The DNA-binding protein from an unclassified Blautia posed a problem of mixed chemistry. At the site addressed here, which spanned helices and loops, greasy side chains lay among charged groups and backbone hydrogen-bonding partners. A binder had to cover the former without leaving the latter buried and unpaired.

Target sequence, possibly a single domain of the protein: MSILQRTKGNNLDSDKILLSVKEASELTGISERKLRDLMNESNFKVQIGRRTMIHRKKFERWIDQHTCIF

Starting binder, a nanobody of 126 residues: QVQLQESGGGLVAAGGSLRLSCAASGNISNLNNMGWYRQAPGKERELVASIILRIVTKYADSVKGRFTISRDNAKNTVYLAMASLKPEDTAVYYCAAARYNDNLPISDLEDNVDYWGQGTQVTVSS

A model of the two together, with the target as the first chain:
Amino acid sequence: MSILQRTKGNNLDSDKILLSVKEASELTGISERKLRDLMNESNFKVQIGRRTMIHRKKFERWIDQHTCIF
Amino acid sequence: QVQLQESGGGLVAAGGSLRLSCAASGNISNLNNMGWYRQAPGKERELVASIILRIVTKYADSVKGRFTISRDNAKNTVYLAMASLKPEDTAVYYCAAARYNDNLPISDLEDNVDYWGQGTQVTVSS
């Protein structure tokens, strides 16, 4: 079992530090297009070379702080 | 249409534990926000715990550290594990859910509930 597979298998929903935009979309139901728009206005975007990633915990905090209160 | 069916309620002694379940069926593909309310006799209904966009959990202060909400997305079922139960936890517990799509703001269940379960009674004896 590779270290990458073990980390991915154990960390996908709770412990994974960085998510792809696709992974975050599948977890939350927010579309990839909307996620890319939100990332431009937020602190949870991580750029690694050409790859755009999402910092899992910053994203969760952002969601928590941006729920609409009516 | 969406149906929410609660189970797992009952009578339990103080200090005891119960686990509530809420199974969702019907048109559930975007039912991304789910959680639990409770209502004790003569009191207003209050949000107890929620899972927002399947990944962010929130709890009422009165249950933090004692209750744990979780969700099995494959079964479209949300659970409330209740430990260290107190007589003041006695109430009817209701499953609640709300839809999400790109045209809606991100919201907590206090702001928007689209579907309610029928309720399950939890009674904690002293």

Residues were numbered sequentially along each chain, not by an antibody scheme, and CDR1 to CDR3 denote the nanobody's binding loops. All structures and outcomes below came from computation, and none was checked by experiment. Each round edited the baseline, the best design up to that point.

## Round 1: positions 32 and 58

The binder's asparagine 32 was changed to leucine and its lysine 58 to tyrosine; relative to the baseline, predicted binding deteriorated. Asn32 in CDR1 had hydrogen-bonded to the backbone of target Thr28. Lys58 in CDR2 had formed a salt bridge with target Asp64 and hydrogen bonds to that residue's backbone and to Thr67. The variant could not be placed reliably. Lost polar pairings were a plausible cause, but neither edit could be blamed individually. Both were discarded.

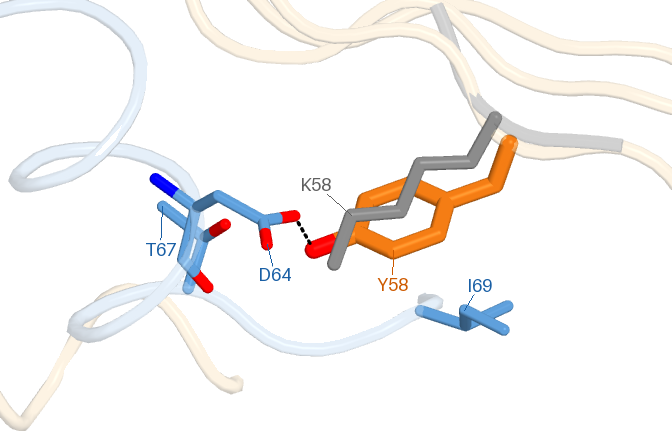
Lysine 58 to tyrosine near target Asp64, Thr67 and Ile69, with the old side chain gray, the new one orange and target residues blue. The close-ups each come from a single predicted structure, whose polar contacts are dashed; the text follows the consensus of the predictions, so the two can differ.

## Round 2: positions 109 and 111

Editing leucine 109 to tyrosine and aspartate 111 to glycine, both in CDR3, improved predicted binding. Leu109 had made no consistent contact, whereas Tyr109 lay against target Thr67 and Ile69. Asp111 had touched target Cys68 and Ile69 and hydrogen-bonded to the Phe70 backbone; Gly111, like Tyr109, instead paired backbone to backbone with Cys68. Binder Asn33, Ile52 and Ala98 gained contact with Phe70, although Tyr100 lost its hydrogen bond to target Lys34. Glycine's flexibility and tyrosine's broad ring may have helped the loop fit the target's tail, but their contributions were not separated. Both edits were carried forward.

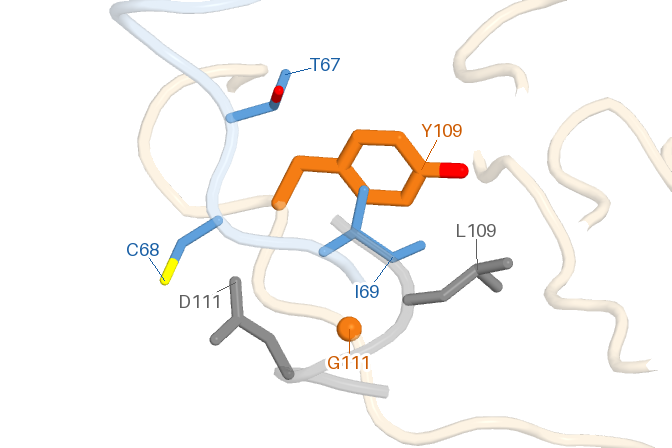
Leucine 109 to tyrosine and aspartate 111 to glycine near target Thr67, Cys68 and Ile69, with the old binder overlaid on the new pose.

## Round 3: position 56

Within the binder, changing valine 56 to asparagine decreased predicted affinity. This CDR2 valine had rested against target Glu60, Ile63 and Asp64. Asparagine hydrogen-bonded to Asp64 and Thr67 but left Glu60 and Ile63, and binder Leu53 and Ile55 also lost contacts with that helix. The new bonds apparently did not repay the lost nonpolar packing, and valine stayed.

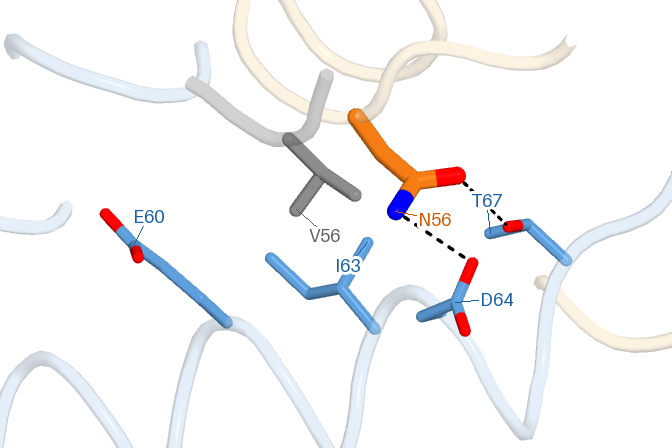
Valine 56 to asparagine near target Glu60, Ile63, Asp64 and Thr67.

## Round 4: position 35

With glycine 35 changed to tyrosine in CDR1, modelled binding fell below the baseline. Glycine had only grazed target Phe70, while tyrosine reached Ile69. Phe70 exchanged its contacts with binder Asn33, Ser50 and Ile52 for others with Lys58 and Ala60, suggesting that the added ring pushed it out of place. The edit was dropped.

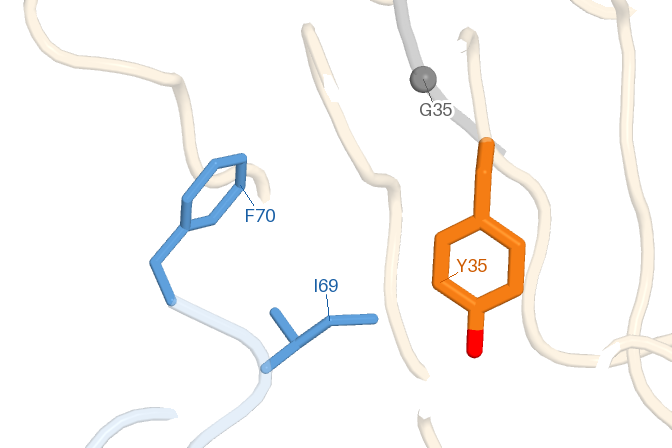
Glycine 35 to tyrosine near target Ile69 and Phe70.

## Round 5: position 100

Editing tyrosine 100 to arginine greatly weakened predicted binding. The CDR3 tyrosine had covered target Gly29 and Ile30. Arginine stayed against Gly29 and hydrogen-bonded to its backbone but gave up Ile30, while binder Ile55 lost contact with target Phe59 and Ile63. A flexible cation was probably a poor substitute for a flat ring on this loop. Tyrosine was retained.

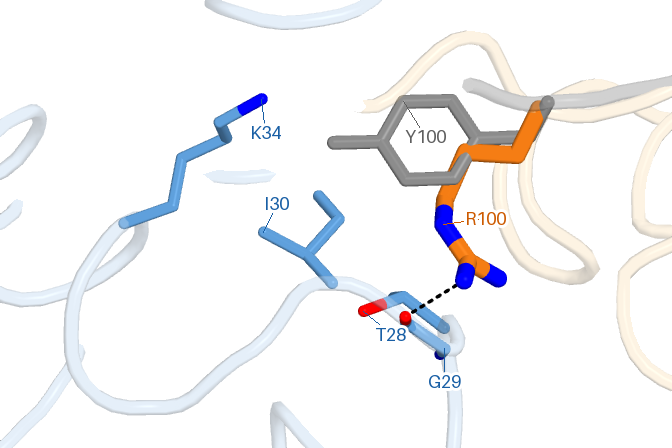
Tyrosine 100 to arginine near target Thr28, Gly29, Ile30 and Lys34.

## Round 6: position 54

In the binder's CDR2, changing arginine 54 to proline sharply decreased computed affinity. Arginine had leaned on target Thr28, and the variant yielded no trustworthy bound structure. Proline restricts the backbone and lacks an amide hydrogen, so it may have distorted the loop carrying Leu53, Ile55 and Val56. The baseline stood.

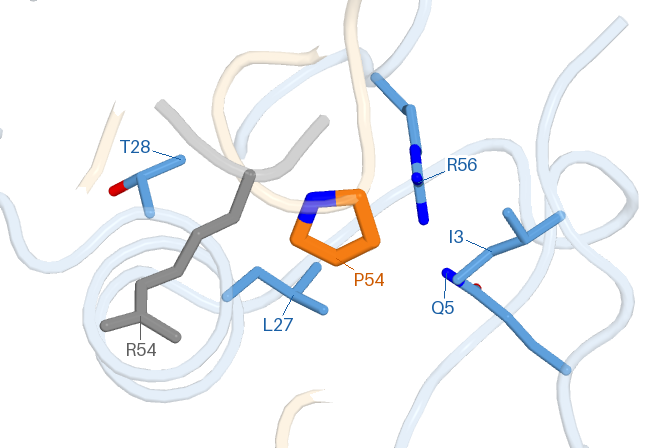
Arginine 54 to proline near target Leu27, Thr28 and Arg56, with the variant overlaid on the earlier pose.

## Round 7: position 106

Isoleucine 106 in CDR3 was changed to phenylalanine; against the baseline, predicted binding improved. Isoleucine had touched target Trp62 and Thr67. Phenylalanine kept both and extended to Ile30, Lys34 and Leu38, and binder Tyr100 regained its hydrogen bond to Lys34. The larger ring appeared to fill a mostly hydrophobic hollow that isoleucine had only partly occupied. This variant became the baseline.

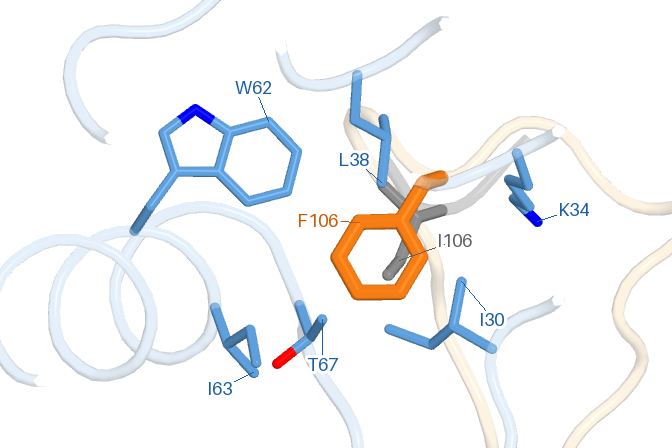
Isoleucine 106 to phenylalanine among target Ile30, Lys34, Leu38, Trp62 and Thr67.

## Round 8: position 106

Editing phenylalanine 106 to tryptophan weakened modelled binding. Tryptophan kept target Ile30, Leu38 and Trp62 and added Ile63, but lost Lys34 and Thr67. Hydrogen bonds from binder Tyr100 and Leu104 to Lys34 also disappeared. Together with the isoleucine result, this suggested a hollow of limited size, better matched by a single ring. Phenylalanine remained.

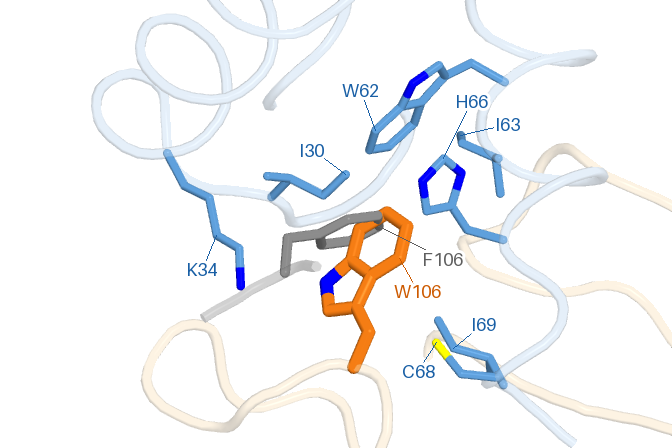
Phenylalanine 106 to tryptophan near target Ile30, Lys34, Trp62 and Ile63, with the old binder overlaid on the new pose.

## Round 9: position 96

Within the binder, changing alanine 96 to arginine left predicted affinity about the same. Alanine, at the base of CDR3, had been at the margin of target Phe70, and the longer arginine lay against it. However, binder Ala98 lost Phe70, Phe106 traded target Leu38 for His66, and Tyr109 lost its backbone bond to Cys68. Gains and losses seemed to cancel, and the edit was not kept.

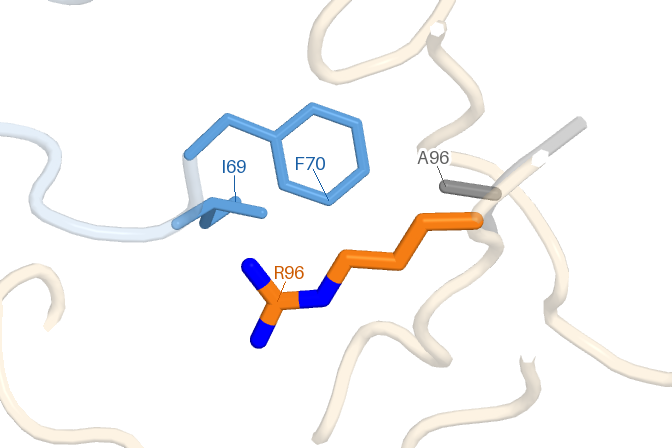
Alanine 96 to arginine near target Ile69 and Phe70.

## Round 10: position 53

With leucine 53 changed to tyrosine in CDR2, predicted binding dropped far below the baseline. Leucine had sat among target Thr28, Ile30 and Ile63. Tyrosine kept the isoleucines but shifted from Thr28 to Thr67. Binder Asn33 and Ile52 lost target Ile69, and Tyr100 lost its bond to Lys34. The longer, rigid side chain probably fitted this recess poorly and disturbed its surroundings. Leucine stayed.

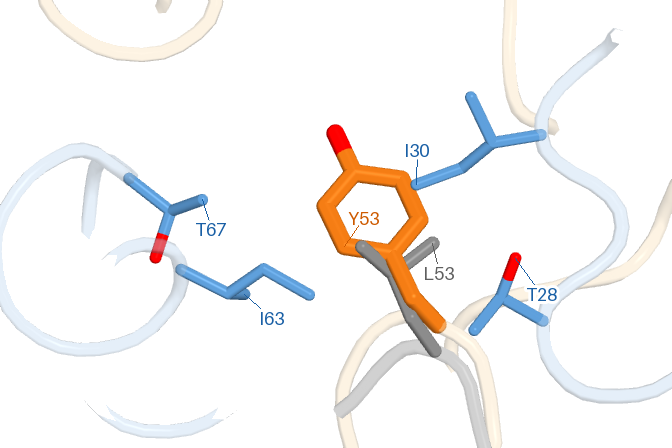
Leucine 53 to tyrosine near target Thr28, Ile30, Ile63 and Thr67.

## Round 11: position 50

Editing serine 50 to asparagine severely weakened computed binding. This CDR2 serine had adjoined target Phe70, whereas asparagine merely brushed Ile69. Binder Ile52 lost Phe70, Asn33 lost Ile69 and Tyr100 lost its bond to Lys34, although Lys58 gained one to the target's Asp64 backbone. A larger polar group evidently did not suit the space beside Phe70, and the edit was rejected.

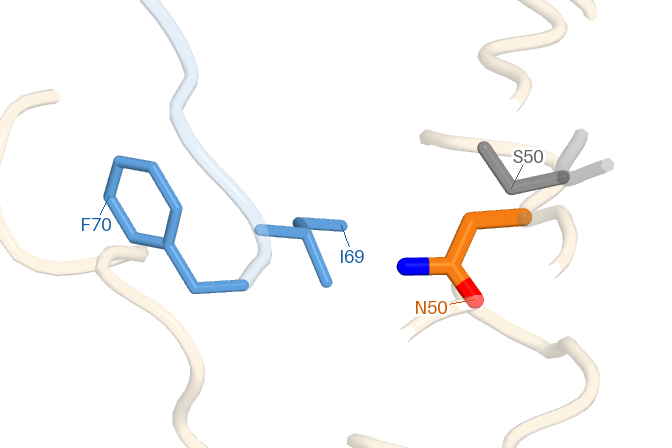
Serine 50 to asparagine near target Ile69 and Phe70.

## Round 12: position 113

In the binder's CDR3, changing valine 113 to leucine did not appreciably alter predicted affinity. Both side chains touched target Phe70. Binder Tyr37 gained contact with that ring and Ala98 lost it, while Ile52 lost target Ile69 and Tyr109 its backbone bond to Cys68. The position appeared to accept either aliphatic residue, and the baseline kept valine.

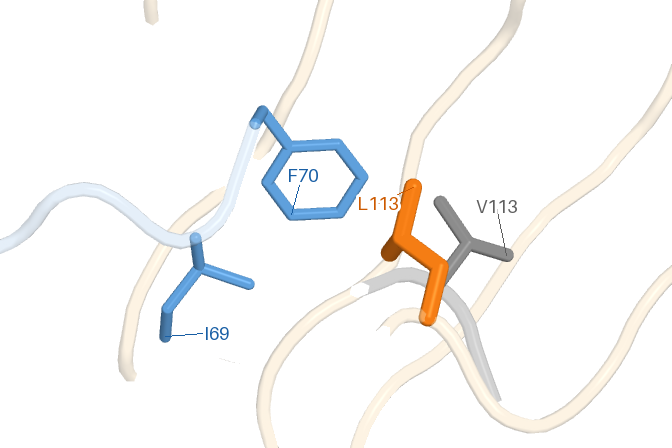
Valine 113 to leucine near target Ile69 and Phe70.

## Round 13: position 100

Tyrosine 100 was changed to serine; relative to the baseline, predicted binding deteriorated steeply. Tyrosine had by now both covered target Gly29 and Ile30 and hydrogen-bonded to Lys34. With serine, no dependable complex emerged. Serine offered a hydroxyl too, but presumably lacked the necessary reach and surface. The edit was discarded.

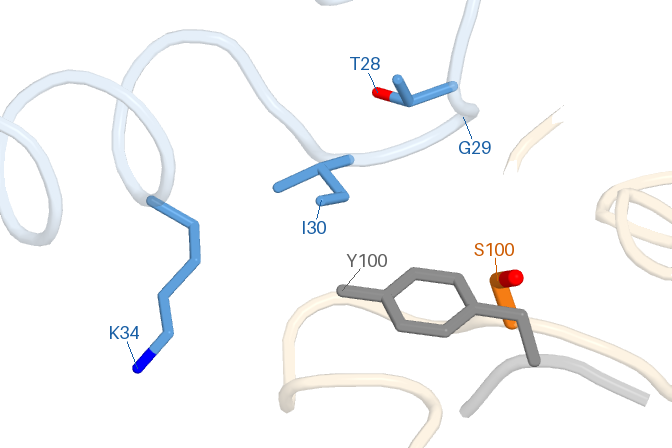
Tyrosine 100 to serine near target Thr28, Gly29, Ile30 and Lys34.

## Round 14: position 53

Editing leucine 53 to proline greatly weakened modelled binding. The variant's position on the target was too uncertain for contacts to be assigned. Proline probably could not span target Thr28, Ile30 and Ile63 as leucine had, and may also have bent CDR2. As with tyrosine, the result suggested that shape mattered here beyond hydrophobicity. Leucine was retained.

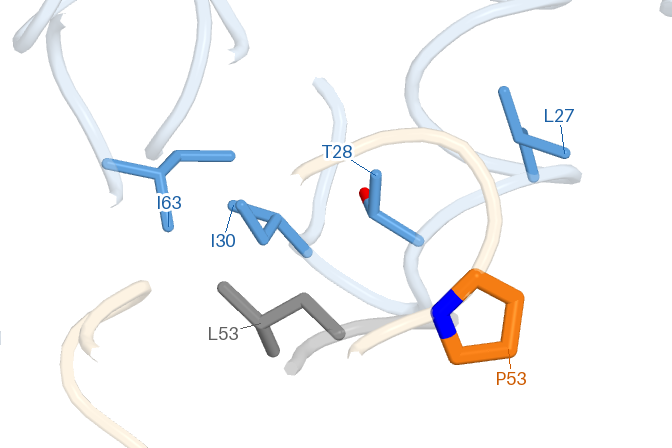
Leucine 53 to proline near target Leu27, Thr28, Ile30 and Ile63, with the variant overlaid on the earlier pose.

## Round 15: position 100

Within the binder, changing tyrosine 100 to aspartate markedly decreased predicted affinity. Aspartate could in principle have paired with target Lys34, but no reliable binding arrangement was found. Cationic, small neutral and anionic replacements had all fared poorly, which pointed to the ring's coverage of target Gly29 and Ile30 as the missing feature. The baseline was unchanged.

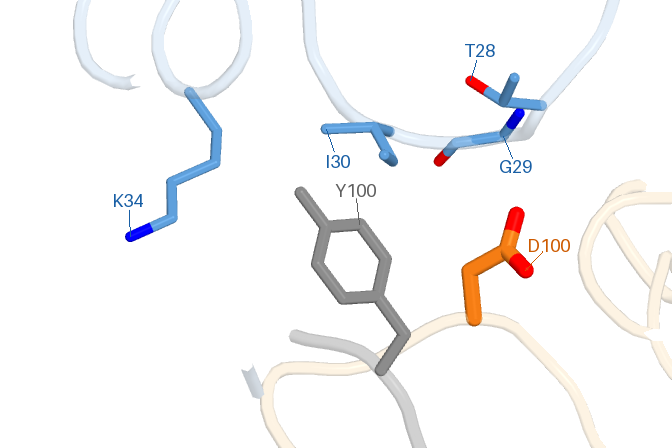
Tyrosine 100 to aspartate near target Thr28, Gly29, Ile30 and Lys34.

## Round 16: position 110

With glutamate 110 changed to lysine in CDR3, predicted binding rose above the baseline. Glutamate had rested against target Cys68, which lysine scarcely reached. Elsewhere, binder Tyr37 gained target Phe70, Ile52 gained Ile63, and the Phe106 backbone bonded to Thr67, while Tyr109 lost its backbone bond to Cys68. Lysine's own contacts did not explain the gain, which may have come from the loop resettling. The edit was kept.

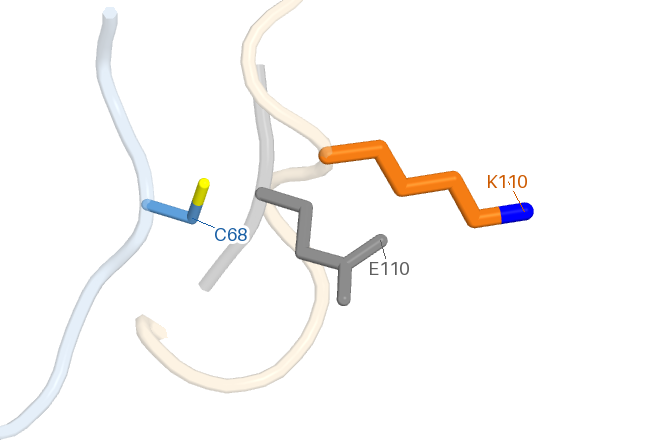
Glutamate 110 to lysine near target Cys68.

## The resulting design

The best design overall came from round 16 and carried four CDR3 edits: isoleucine 106 to phenylalanine, leucine 109 to tyrosine, glutamate 110 to lysine and aspartate 111 to glycine. Its predicted binding was far better than the starting binder's, and its interface was modelled with moderate confidence.

Final sequence: QVQLQESGGGLVAAGGSLRLSCAASGNISNLNNMGWYRQAPGKERELVASIILRIVTKYADSVKGRFTISRDNAKNTVYLAMASLKPEDTAVYYCAAARYNDNLPFSDYKGNVDYWGQGTQVTVSS

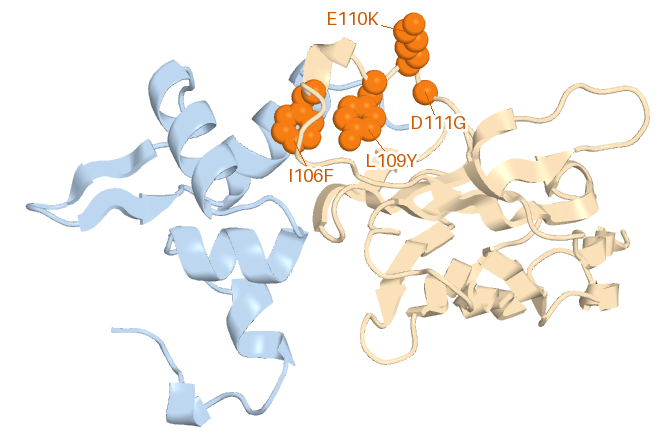
The whole final complex, with the target pale blue, the binder pale orange and side chains that differ from the start as orange spheres.

## What the target wanted

The predictions favored shape-matched, largely nonpolar side chains at the core: binder Phe106 between target Ile30, Leu38 and Trp62, Tyr100 over Gly29 and Ile30, and Leu53, Ile55 and Val56 along the surface from Thr28 to Ile63. Polar anchors accompanied them, from binder Asn32 to the target's Thr28 backbone and from Asp102 to Ser31 and Lys34.

At the target's tail, they favored room for Phe70, with small binder residues at 35 and 50 and a lining that included Tyr37, Leu47, Ile52 and Val113. Tyr109 against target Ile69 and Gly111 against the Cys68 backbone were favored as a pair, and lysine over glutamate at 110. Positions 96 and 113 tolerated the replacements tried.

The predictions argued against losing the ring at 100, a polar amide at 56, proline at 53 or 54, extra bulk at 35, 50 or 53, tryptophan at 106, and replacing Asn32 and Lys58 together.